# Mutating a nanobody against a GerAC-like spore germination protein

The target was the spore germination GerAC-like C-terminal domain-containing protein of Paenibacillus endophyticus.

Target sequence: MVIVGSKLNYRFSKDNKSPKVTIHLTIKGEILDSMGIHFPTQEQRMIKDRFEKDLEKEGMDLFQIFIKEGIDPLGIGDFVRSKTRKWEGKVWKLEYQTLNVRLIVKVNLTETGIRK

Starting nanobody, numbered sequentially: QVQLVESGGGSVQAGGSLRLSCAASGRTLSDYTMAWFRQAPGKERENVAVIFLSGLLTYYAESVKGRFTISRDNAKNTVYLQMNSLKPEDTAVYYCAARESNGGLVTEVEGYDYWGQGTQVTVSS

In silico complex, binder last:
């Protein structure tokens, strides 16, 4: 599988007590022709599902480092600010340390590179 | 289970470049999150860079960000650390490490189960 694109989309919600950010990472992958051999759809789905779960775990592991270091390279603060009527940066700095973050990875596969 | 052997260390003048290699045997590196650590004399071993098992995510310590690049070549079962714009402060023994457990952060020594013997990097001013 070859990665040919990616896109991040953020969703923000705040029920009563704590903010929650869901990060949707969409990846476009291509399966290169293996001498004209087509992988069965079931196996493609299993490979895709495994890759999604592995990447979700890795992304959450990485996010814990960002929390520990007090940095925001994903720009989550800027995104949340754009959705907040009365933004208070001091409050956000504290909320970020305990932010409920969920990463959802979706891989869209296409078969390309097949000889014409 | 997996054996790690670093190479590519040496002496270089400040501003120079080196590329470290970490060759693995016994198991394929595609099953492991991999990292480079370093230990300068009198200091604790510290994380330099991490490359996750997917190969898509990486992390760099702030002191090396923009200068060092971690990469992996699963076909050669090897992890690399490209070090550019070297400074005397980069002088250390560099260690390759492989993570199999779920304990500890990926930036901590305790997060890694297998270690190489280390390779010396010396940067003269």
């Amino acid at each position: 599988m070859v990665i040919v694109g990616s896109k991040l989309n953020y969703r923000f919600s705040k029920d009563n007590k704590s903010p929650k950010v869901t990060i949707h990472l969409t990846i476009k992958g291509e399966i290169l022709d293996s001498m004209g051999i087509h992988f069965p759809t079931q196996e493609q789905r299993m490979i895709k599902d495994r890759f999604e779960k592995d990447l979700e775990k890795e992304g959450m592991d990485l996010f814990q480092i960002f929390i520990k270091e007090g940095i925001d390279p994903l720009g989550i603060g800027d995104f949340v600010r754009s959705k907040t009527r009365k933004w208070e940066g001091k409050v956000w700095k504290l909320e970020y340390q305990t932010l409920n973050v969920r990463l959802i990875v979706k891989v869209n596969l296409t078969e390309t590179g097949i000889r014409k | 289970q997996v054996q790690l052997v670093e190479s590519g260390g040496g002496s270089v003048q400040a501003g120079g470049s080196l590329r470290l290699s970490c060759a693995a045997s016994g198991r394929t590196l595609s099953d492991y999150t991999m990292a480079w650590f370093r230990q300068a004399p009198g200091k604790e071993r510290e994380n330099v860079a991490v490359i996750f098992l997917s190969g898509l995510l990486t992390y760099y310590a702030e002191s090396v960000k923009g200068r060092f690049t971690i990469s992996r070549d699963n076909a050669k079962n090897t992890v690399y650390l490209q070090m550019n714009s070297l400074k005397p402060e980069d002088t250390a023994v560099y260690y390759c490490a492989a993570r199999e457990s779920n304990g500890g952060l990926v930036t901590e020594v305790e997060g890694y189960d297998y270690w190489g013997q280390g390779t010396q990097v010396t940067v003269s001013s």

All structures and binding outcomes here were computed predictions, with no measurements behind them.

## Leucine 57 to arginine, leucine 105 to asparagine, threonine 107 to aspartate

In the first trial, the nanobody's Leu57, in CDR2, lay against target Leu55, Glu58 and Leu62. In CDR3, Leu105 touched target Lys68 and Thr107 touched target Ile65.

With the starting design as the baseline, the mutations sharply lowered predicted affinity. No reliable complex emerged, perhaps because charged groups were costly to bury against leucine and isoleucine.

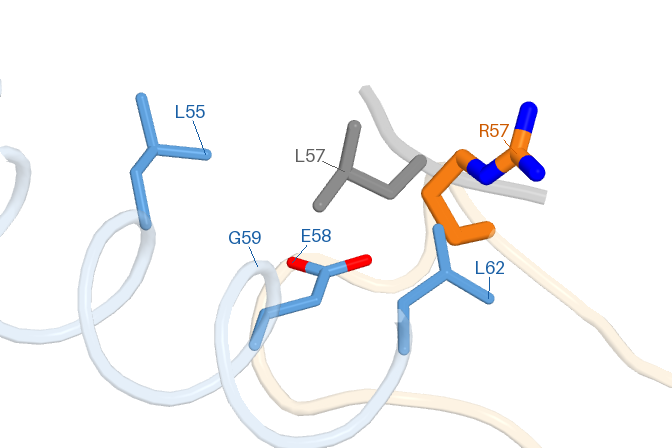
Leucine 57 to arginine near target Leu55, Glu58 and Leu62, with the old side chain gray, the new one orange and target residues blue. The close-ups each come from a single predicted structure, whose polar contacts are dashed; only those that persist from model to model count as bonds in the text.

## Tyrosine 59 to aspartate, valine 106 to alanine

The binder's Tyr59 covered target Leu62 and Ile65 and hydrogen-bonded to target Glu69. Its Val106 also met that isoleucine.

When these mutations entered the working design, predicted binding declined steeply and the pose became uncertain. Both removed nonpolar surface, and aspartate may have repelled target Glu69.

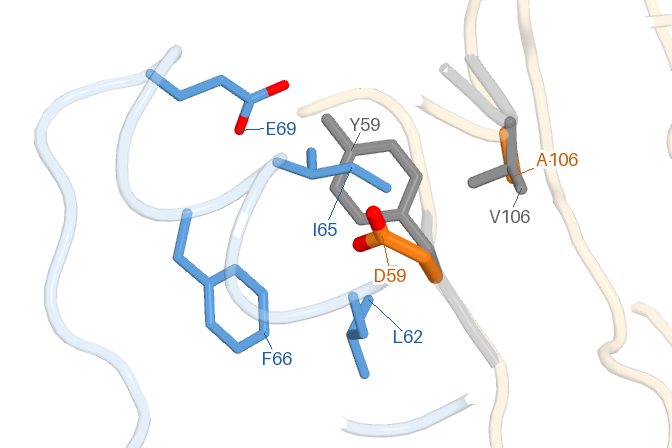
Tyrosine 59 to aspartate and valine 106 to alanine, with target Leu62, Ile65 and Glu69.

## Threonine 28 to serine, leucine 56 to valine, leucine 105 to serine

The binder's Thr28, in CDR1, had no lasting contact. Leu56 rested on target Ile3, Phe51 and Leu55, and Leu105 on target Lys68.

The variant was predicted to bind about equally well and was not adopted. Val56 reached the same three partners, while neither serine engaged the target. The Leu105 contact therefore looked dispensable.

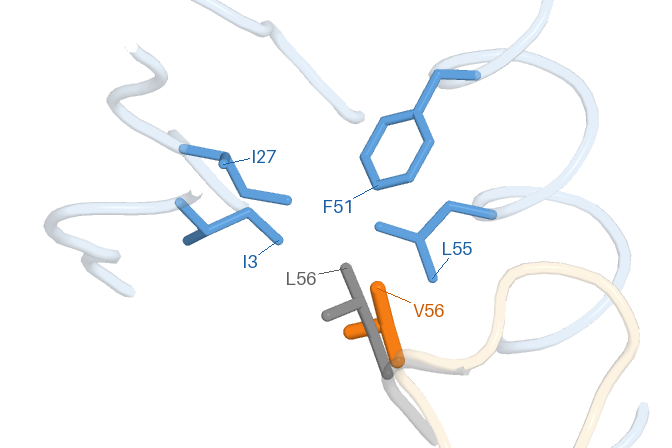
Leucine 56 to valine beside target Ile3, Phe51 and Leu55.

## Phenylalanine 52 to histidine, serine 54 to tyrosine

The binder's Phe52 leaned on target Glu58 and Leu62. Ser54 held that glutamate through hydrogen bonds, one from its backbone.

In terms of predicted binding, this was a long step backward from the working design, with no dependable pose. Tyrosine may have crowded the glutamate, and histidine offered a more polar face to the leucine.

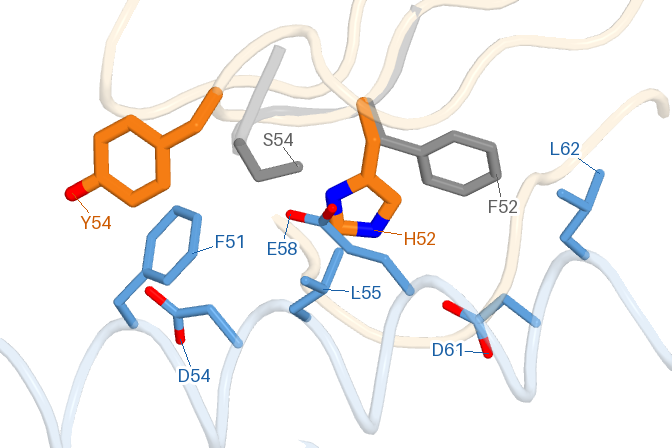
Phenylalanine 52 to histidine and serine 54 to tyrosine around target Glu58 and Leu62.

## Leucine 56 to isoleucine, tyrosine 59 to phenylalanine, threonine 107 to valine

The binder's Leu56 occupied the patch around target Phe51, Tyr59 bonded to target Glu69, and Thr107 adjoined target Ile65.

These conservative mutations seemed to hurt predicted binding badly, leaving the complex unresolved. Phenylalanine lacked the hydroxyl for the Glu69 bond, a plausible cause that the trial did not isolate.

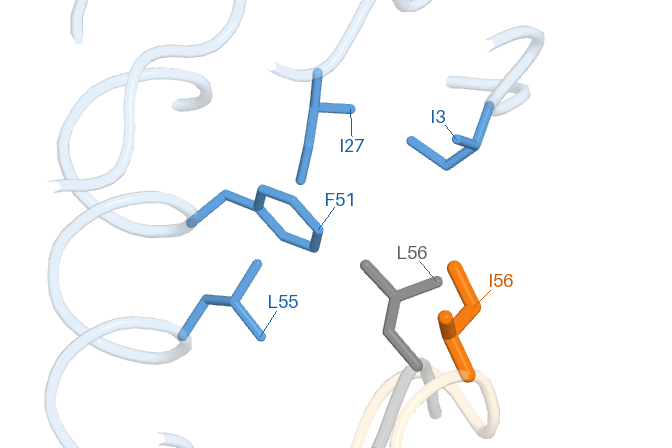
Leucine 56 to isoleucine beside target Ile3, Phe51 and Leu55.

## Leucine 53 to tryptophan, leucine 57 to glutamate

The backbone of binder Leu53 bonded to target Glu58, while Leu57 spanned target Leu55, Glu58 and Leu62.

Relative to the working design, the pair reduced predicted binding and gave no convincing pose. The new glutamate probably suffered among leucines and beside another acid, though tryptophan's bulk may also have mattered.

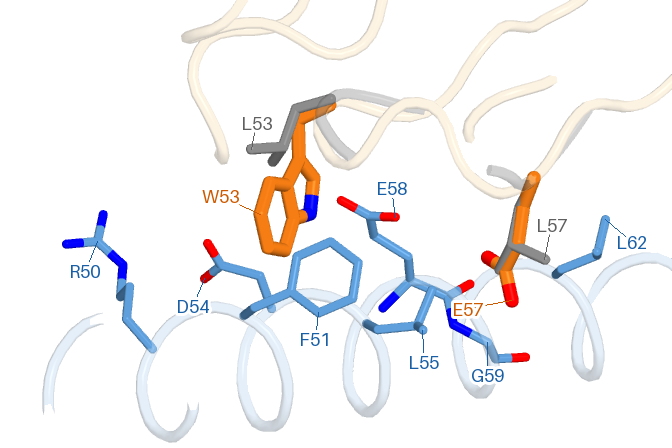
Leucine 53 to tryptophan and leucine 57 to glutamate near target Asp54, Leu55, Glu58 and Leu62.

## Leucine 56 to valine, glutamate 108 to aspartate

The binder's Leu56 touched target Ile3, Phe51 and Leu55, and Glu108 formed a salt bridge with target Lys68.

Shortening both raised predicted affinity, and the variant became the working design. Val56 kept target Phe51 and Leu55, and Asp108 kept the bridge. The contacts did not explain the gain: target Ile3 was lost, and binder Arg99 approached the similarly charged target Lys57.

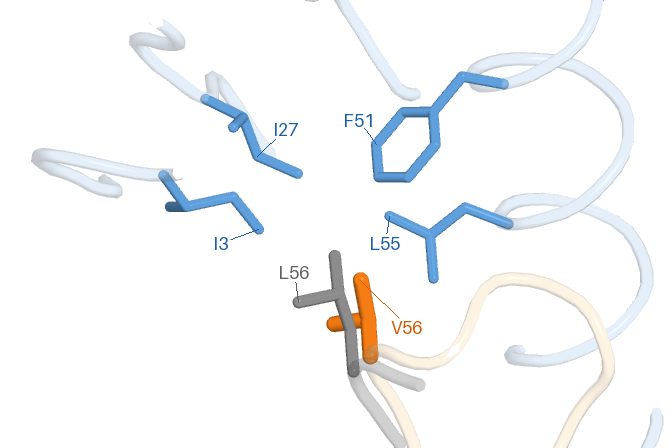
Leucine 56 to valine with target Ile3, Phe51 and Leu55.

## Aspartate 31 to threonine, leucine 53 to tyrosine, serine 54 to glutamate

The binder's Asp31 grazed target Arg50. Leu53 now lay on target Asp54 and, like Ser54, bonded to target Glu58.

With these mutations, computed binding fell steeply and no pose was trustworthy. Replacing a hydrogen-bond donor with an acid beside target Glu58 was a likely contributor.

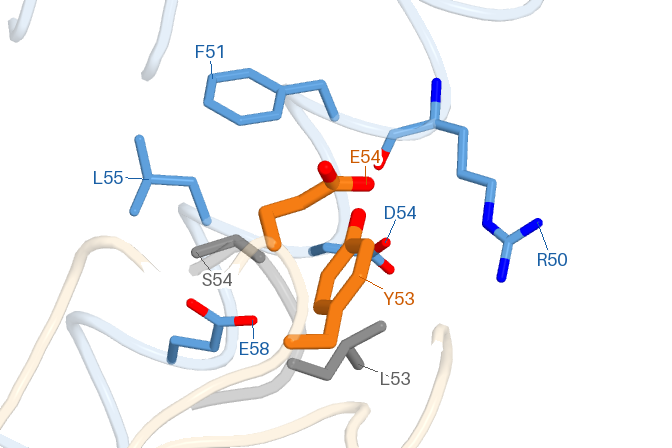
Leucine 53 to tyrosine and serine 54 to glutamate near target Arg50, Asp54 and Glu58.

## Asparagine 102 to glutamine, aspartate 108 to threonine

The binder's Asn102 touched and hydrogen-bonded to target Lys57, while Asp108 paired with target Lys68.

The variant was predicted to bind much worse, without a settled pose. Neutral threonine could not sustain the salt bridge, which may have mattered more than the longer amide.

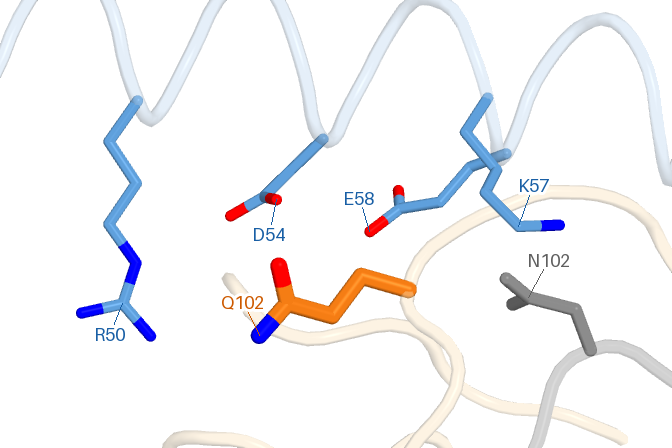
Asparagine 102 to glutamine near target Lys57.

## Phenylalanine 52 to valine, leucine 57 to histidine, tyrosine 59 to aspartate

Together, the binder's Phe52, Leu57 and Tyr59 covered a helical stretch comprising target Leu55, Glu58, Leu62 and Ile65.

For predicted binding, the mutations were a major setback, and the nanobody could not be placed reliably. Smaller or more polar side chains presumably left the hydrophobic stripe poorly covered.

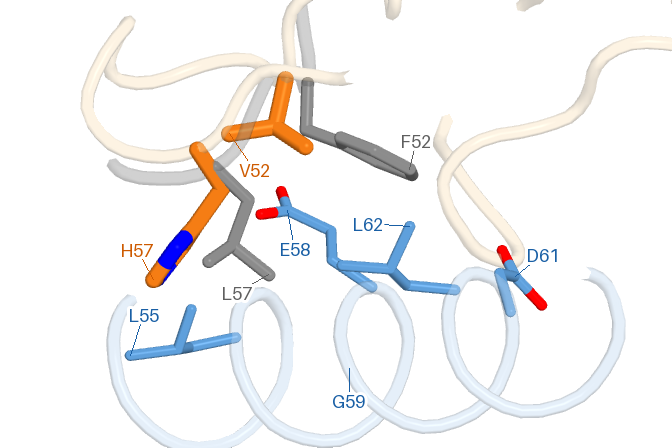
Phenylalanine 52 to valine and leucine 57 to histidine over target Leu55, Glu58 and Leu62.

## Leucine 53 to proline, serine 54 to threonine, asparagine 102 to serine

The binder's Leu53 touched target Asp54 and shared target Glu58 with Ser54 as a hydrogen-bond partner. Asn102 bonded to target Lys57.

The mutations seemed to help predicted binding and were carried forward. Thr54 kept the hydrogen bonds and added packing against target Phe51 and Glu58, plausibly through its extra methyl group. Pro53, lacking a backbone NH, merely touched the glutamate, and Ser102 disengaged.

Elsewhere, binder Phe52 reached target Asp61, Val56 regained target Ile3, Leu57 regained target Leu62, and Arg99 left target Lys57. Closer overall packing may have outweighed the lost bonds.

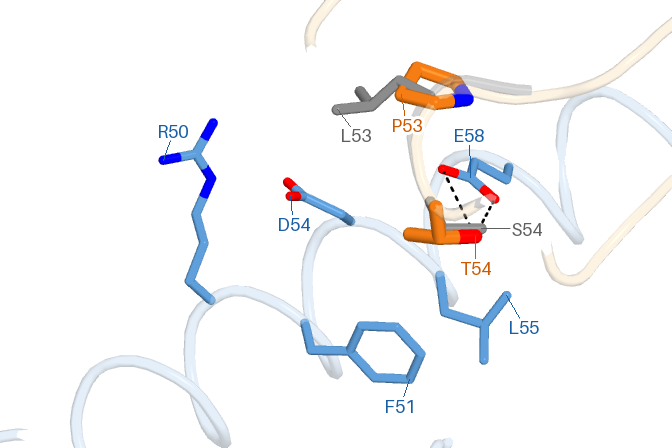
Leucine 53 to proline and serine 54 to threonine with target Phe51, Asp54 and Glu58.

## Proline 53 to lysine, glutamate 100 to leucine, glutamate 110 to asparagine

The binder's Pro53 rested on target Glu58, whereas Glu100 and Glu110 made no persistent contact.

This variant improved predicted binding and became the working design. Lys53 restored the backbone bond to target Glu58 and formed a salt bridge with target Asp54, despite the nearby positive charge of target Arg50. Leu100 and Asn110 stayed clear of the target. Lysine thus offered the most direct explanation, although removing two acids could have contributed.

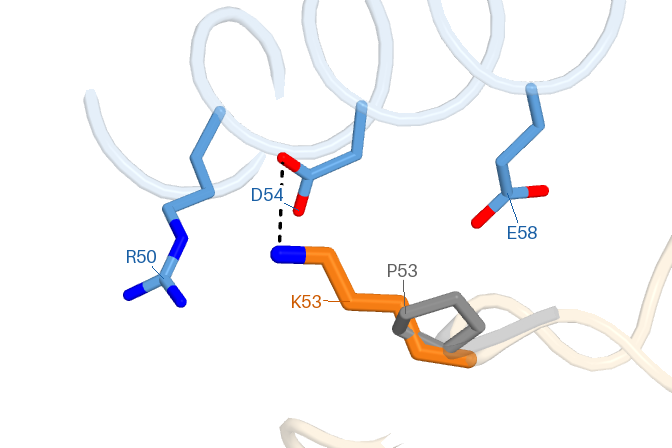
Proline 53 to lysine among target Arg50, Asp54 and Glu58.

## Aspartate 31 to tyrosine, phenylalanine 52 to lysine, threonine 54 to valine

The binder's Asp31 now formed a salt bridge with target Arg50. Phe52 covered target Glu58, Asp61 and Leu62, and Thr54 bonded to the glutamate.

Against the working design, predicted affinity dropped sharply and the pose was indeterminate. Losing an acid, an aromatic ring and a hydroxyl at once offered several possible causes.

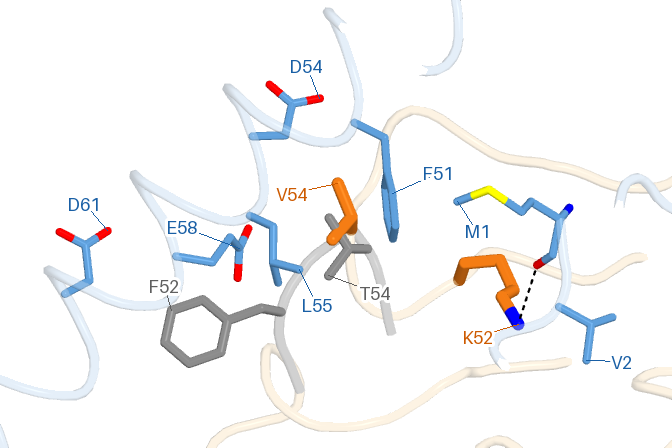
Phenylalanine 52 to lysine and threonine 54 to valine near target Phe51, Glu58 and Asp61.

## Phenylalanine 52 to tyrosine, valine 106 to leucine, threonine 107 to serine

The binder's Phe52 lay across target Glu58, Asp61 and Leu62, while Val106 and Thr107 both pressed on target Ile65.

Once these mutations were introduced, predicted binding declined greatly. Tyr52 lost target Asp61, and Leu106 and Ser107 only brushed target Ile65. The original β-branched side chains apparently fitted that isoleucine more closely.

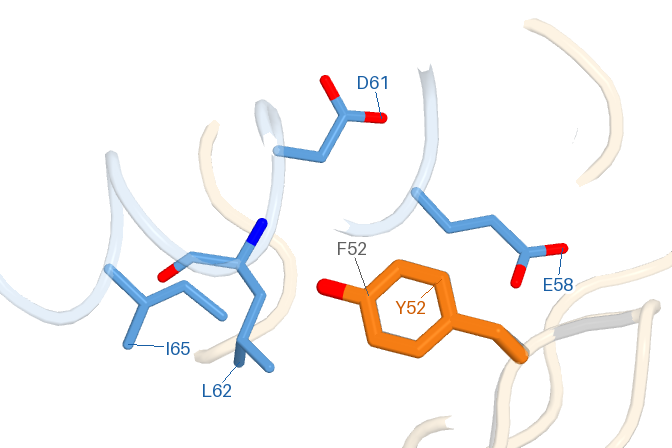
Phenylalanine 52 to tyrosine with target Glu58, Asp61 and Leu62.

## Phenylalanine 52 to histidine, tyrosine 59 to tryptophan

The binder's Phe52 and Tyr59 both touched target Leu62, with the tyrosine also bonding to target Glu69.

With the two rings exchanged, the nanobody was expected to bind far worse, and no credible complex formed. Aromaticity alone seemed insufficient, since polarity, shape and donor position all changed.

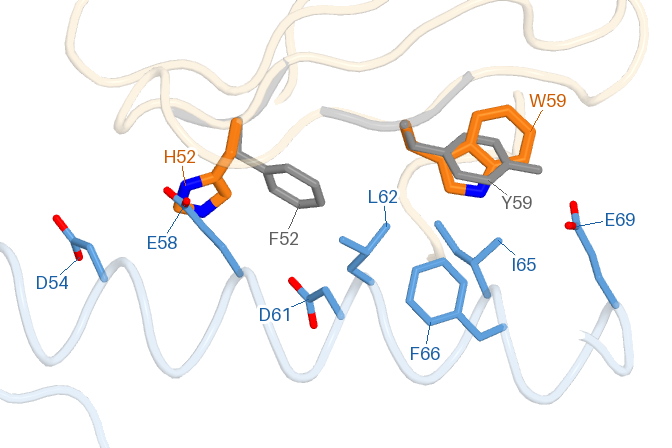
Phenylalanine 52 to histidine and tyrosine 59 to tryptophan along target Glu58, Leu62 and Glu69.

## Phenylalanine 52 to lysine, tyrosine 59 to aspartate, leucine 105 to lysine

The binder's Phe52 and Tyr59 shielded target Leu62, and Leu105 touched target Gln64 and Lys68.

In predicted binding, this was a large retreat from the working design, with no secure pose. Both rings gave way to charges, and like-charge repulsion may have arisen at target Glu69 and Lys68.

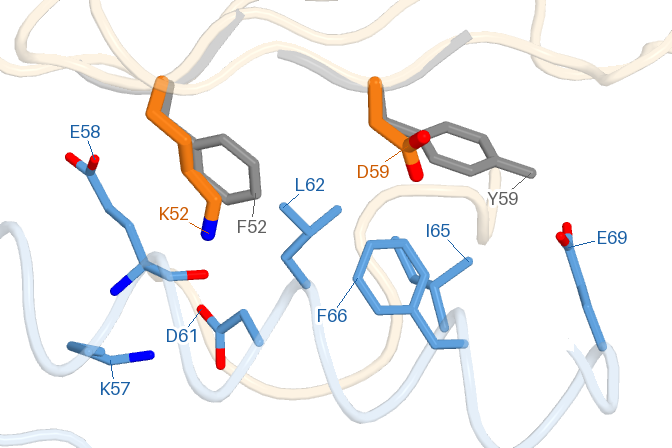
Phenylalanine 52 to lysine and tyrosine 59 to aspartate near target Glu58, Leu62 and Glu69.

## The resulting design

The best design carried Lys53, Thr54, Val56, Leu100, Ser102, Asp108 and Asn110. It was predicted to bind far better than the starting nanobody, with moderate confidence in its interface.

Its sequence: QVQLVESGGGSVQAGGSLRLSCAASGRTLSDYTMAWFRQAPGKERENVAVIFKTGVLTYYAESVKGRFTISRDNAKNTVYLQMNSLKPEDTAVYYCAARLSSGGLVTDVNGYDYWGQGTQVTVSS

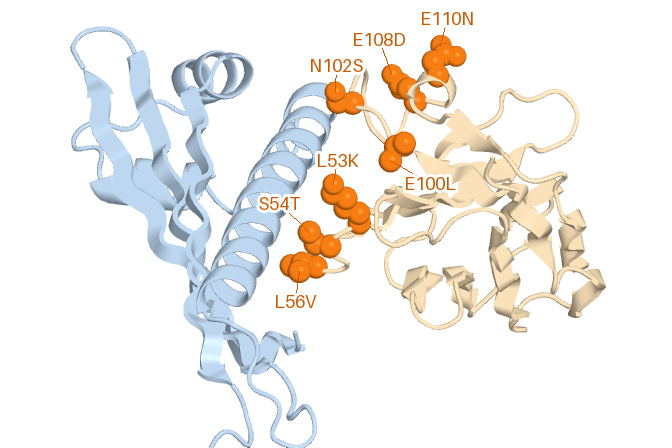
The final complex, with the target pale blue, the binder pale orange and side chains differing from the start as orange spheres.

## What the predictions favored

Because mutations came in groups, each positional preference remained an inference. CDR2 carried most of the interface. The predictions favored binder Phe52, Val56 and Leu57 over target Phe51, Leu55 and Leu62, with Tyr59 covering target Ile65 and bonding to target Glu69. In CDR3, compact Val106 and Thr107 suited target Ile65.

Polar recognition centered on target Glu58, which favored a small hydroxyl side chain at binder position 54, with threonine in the best design. Binder Lys53 complemented target Asp54, and binder Asp31 complemented target Arg50. An acid at binder position 108 appeared worth keeping, although its bridge to target Lys68 was not evident in the final model. Binder positions 28, 102 and 105 accepted serine.

The predictions argued against charges on the hydrophobic stripe, acids facing target Glu58 or Glu69, and large rings at binder positions 53 and 54. Every variant that replaced binder Phe52, Leu57 or Tyr59 fared worse.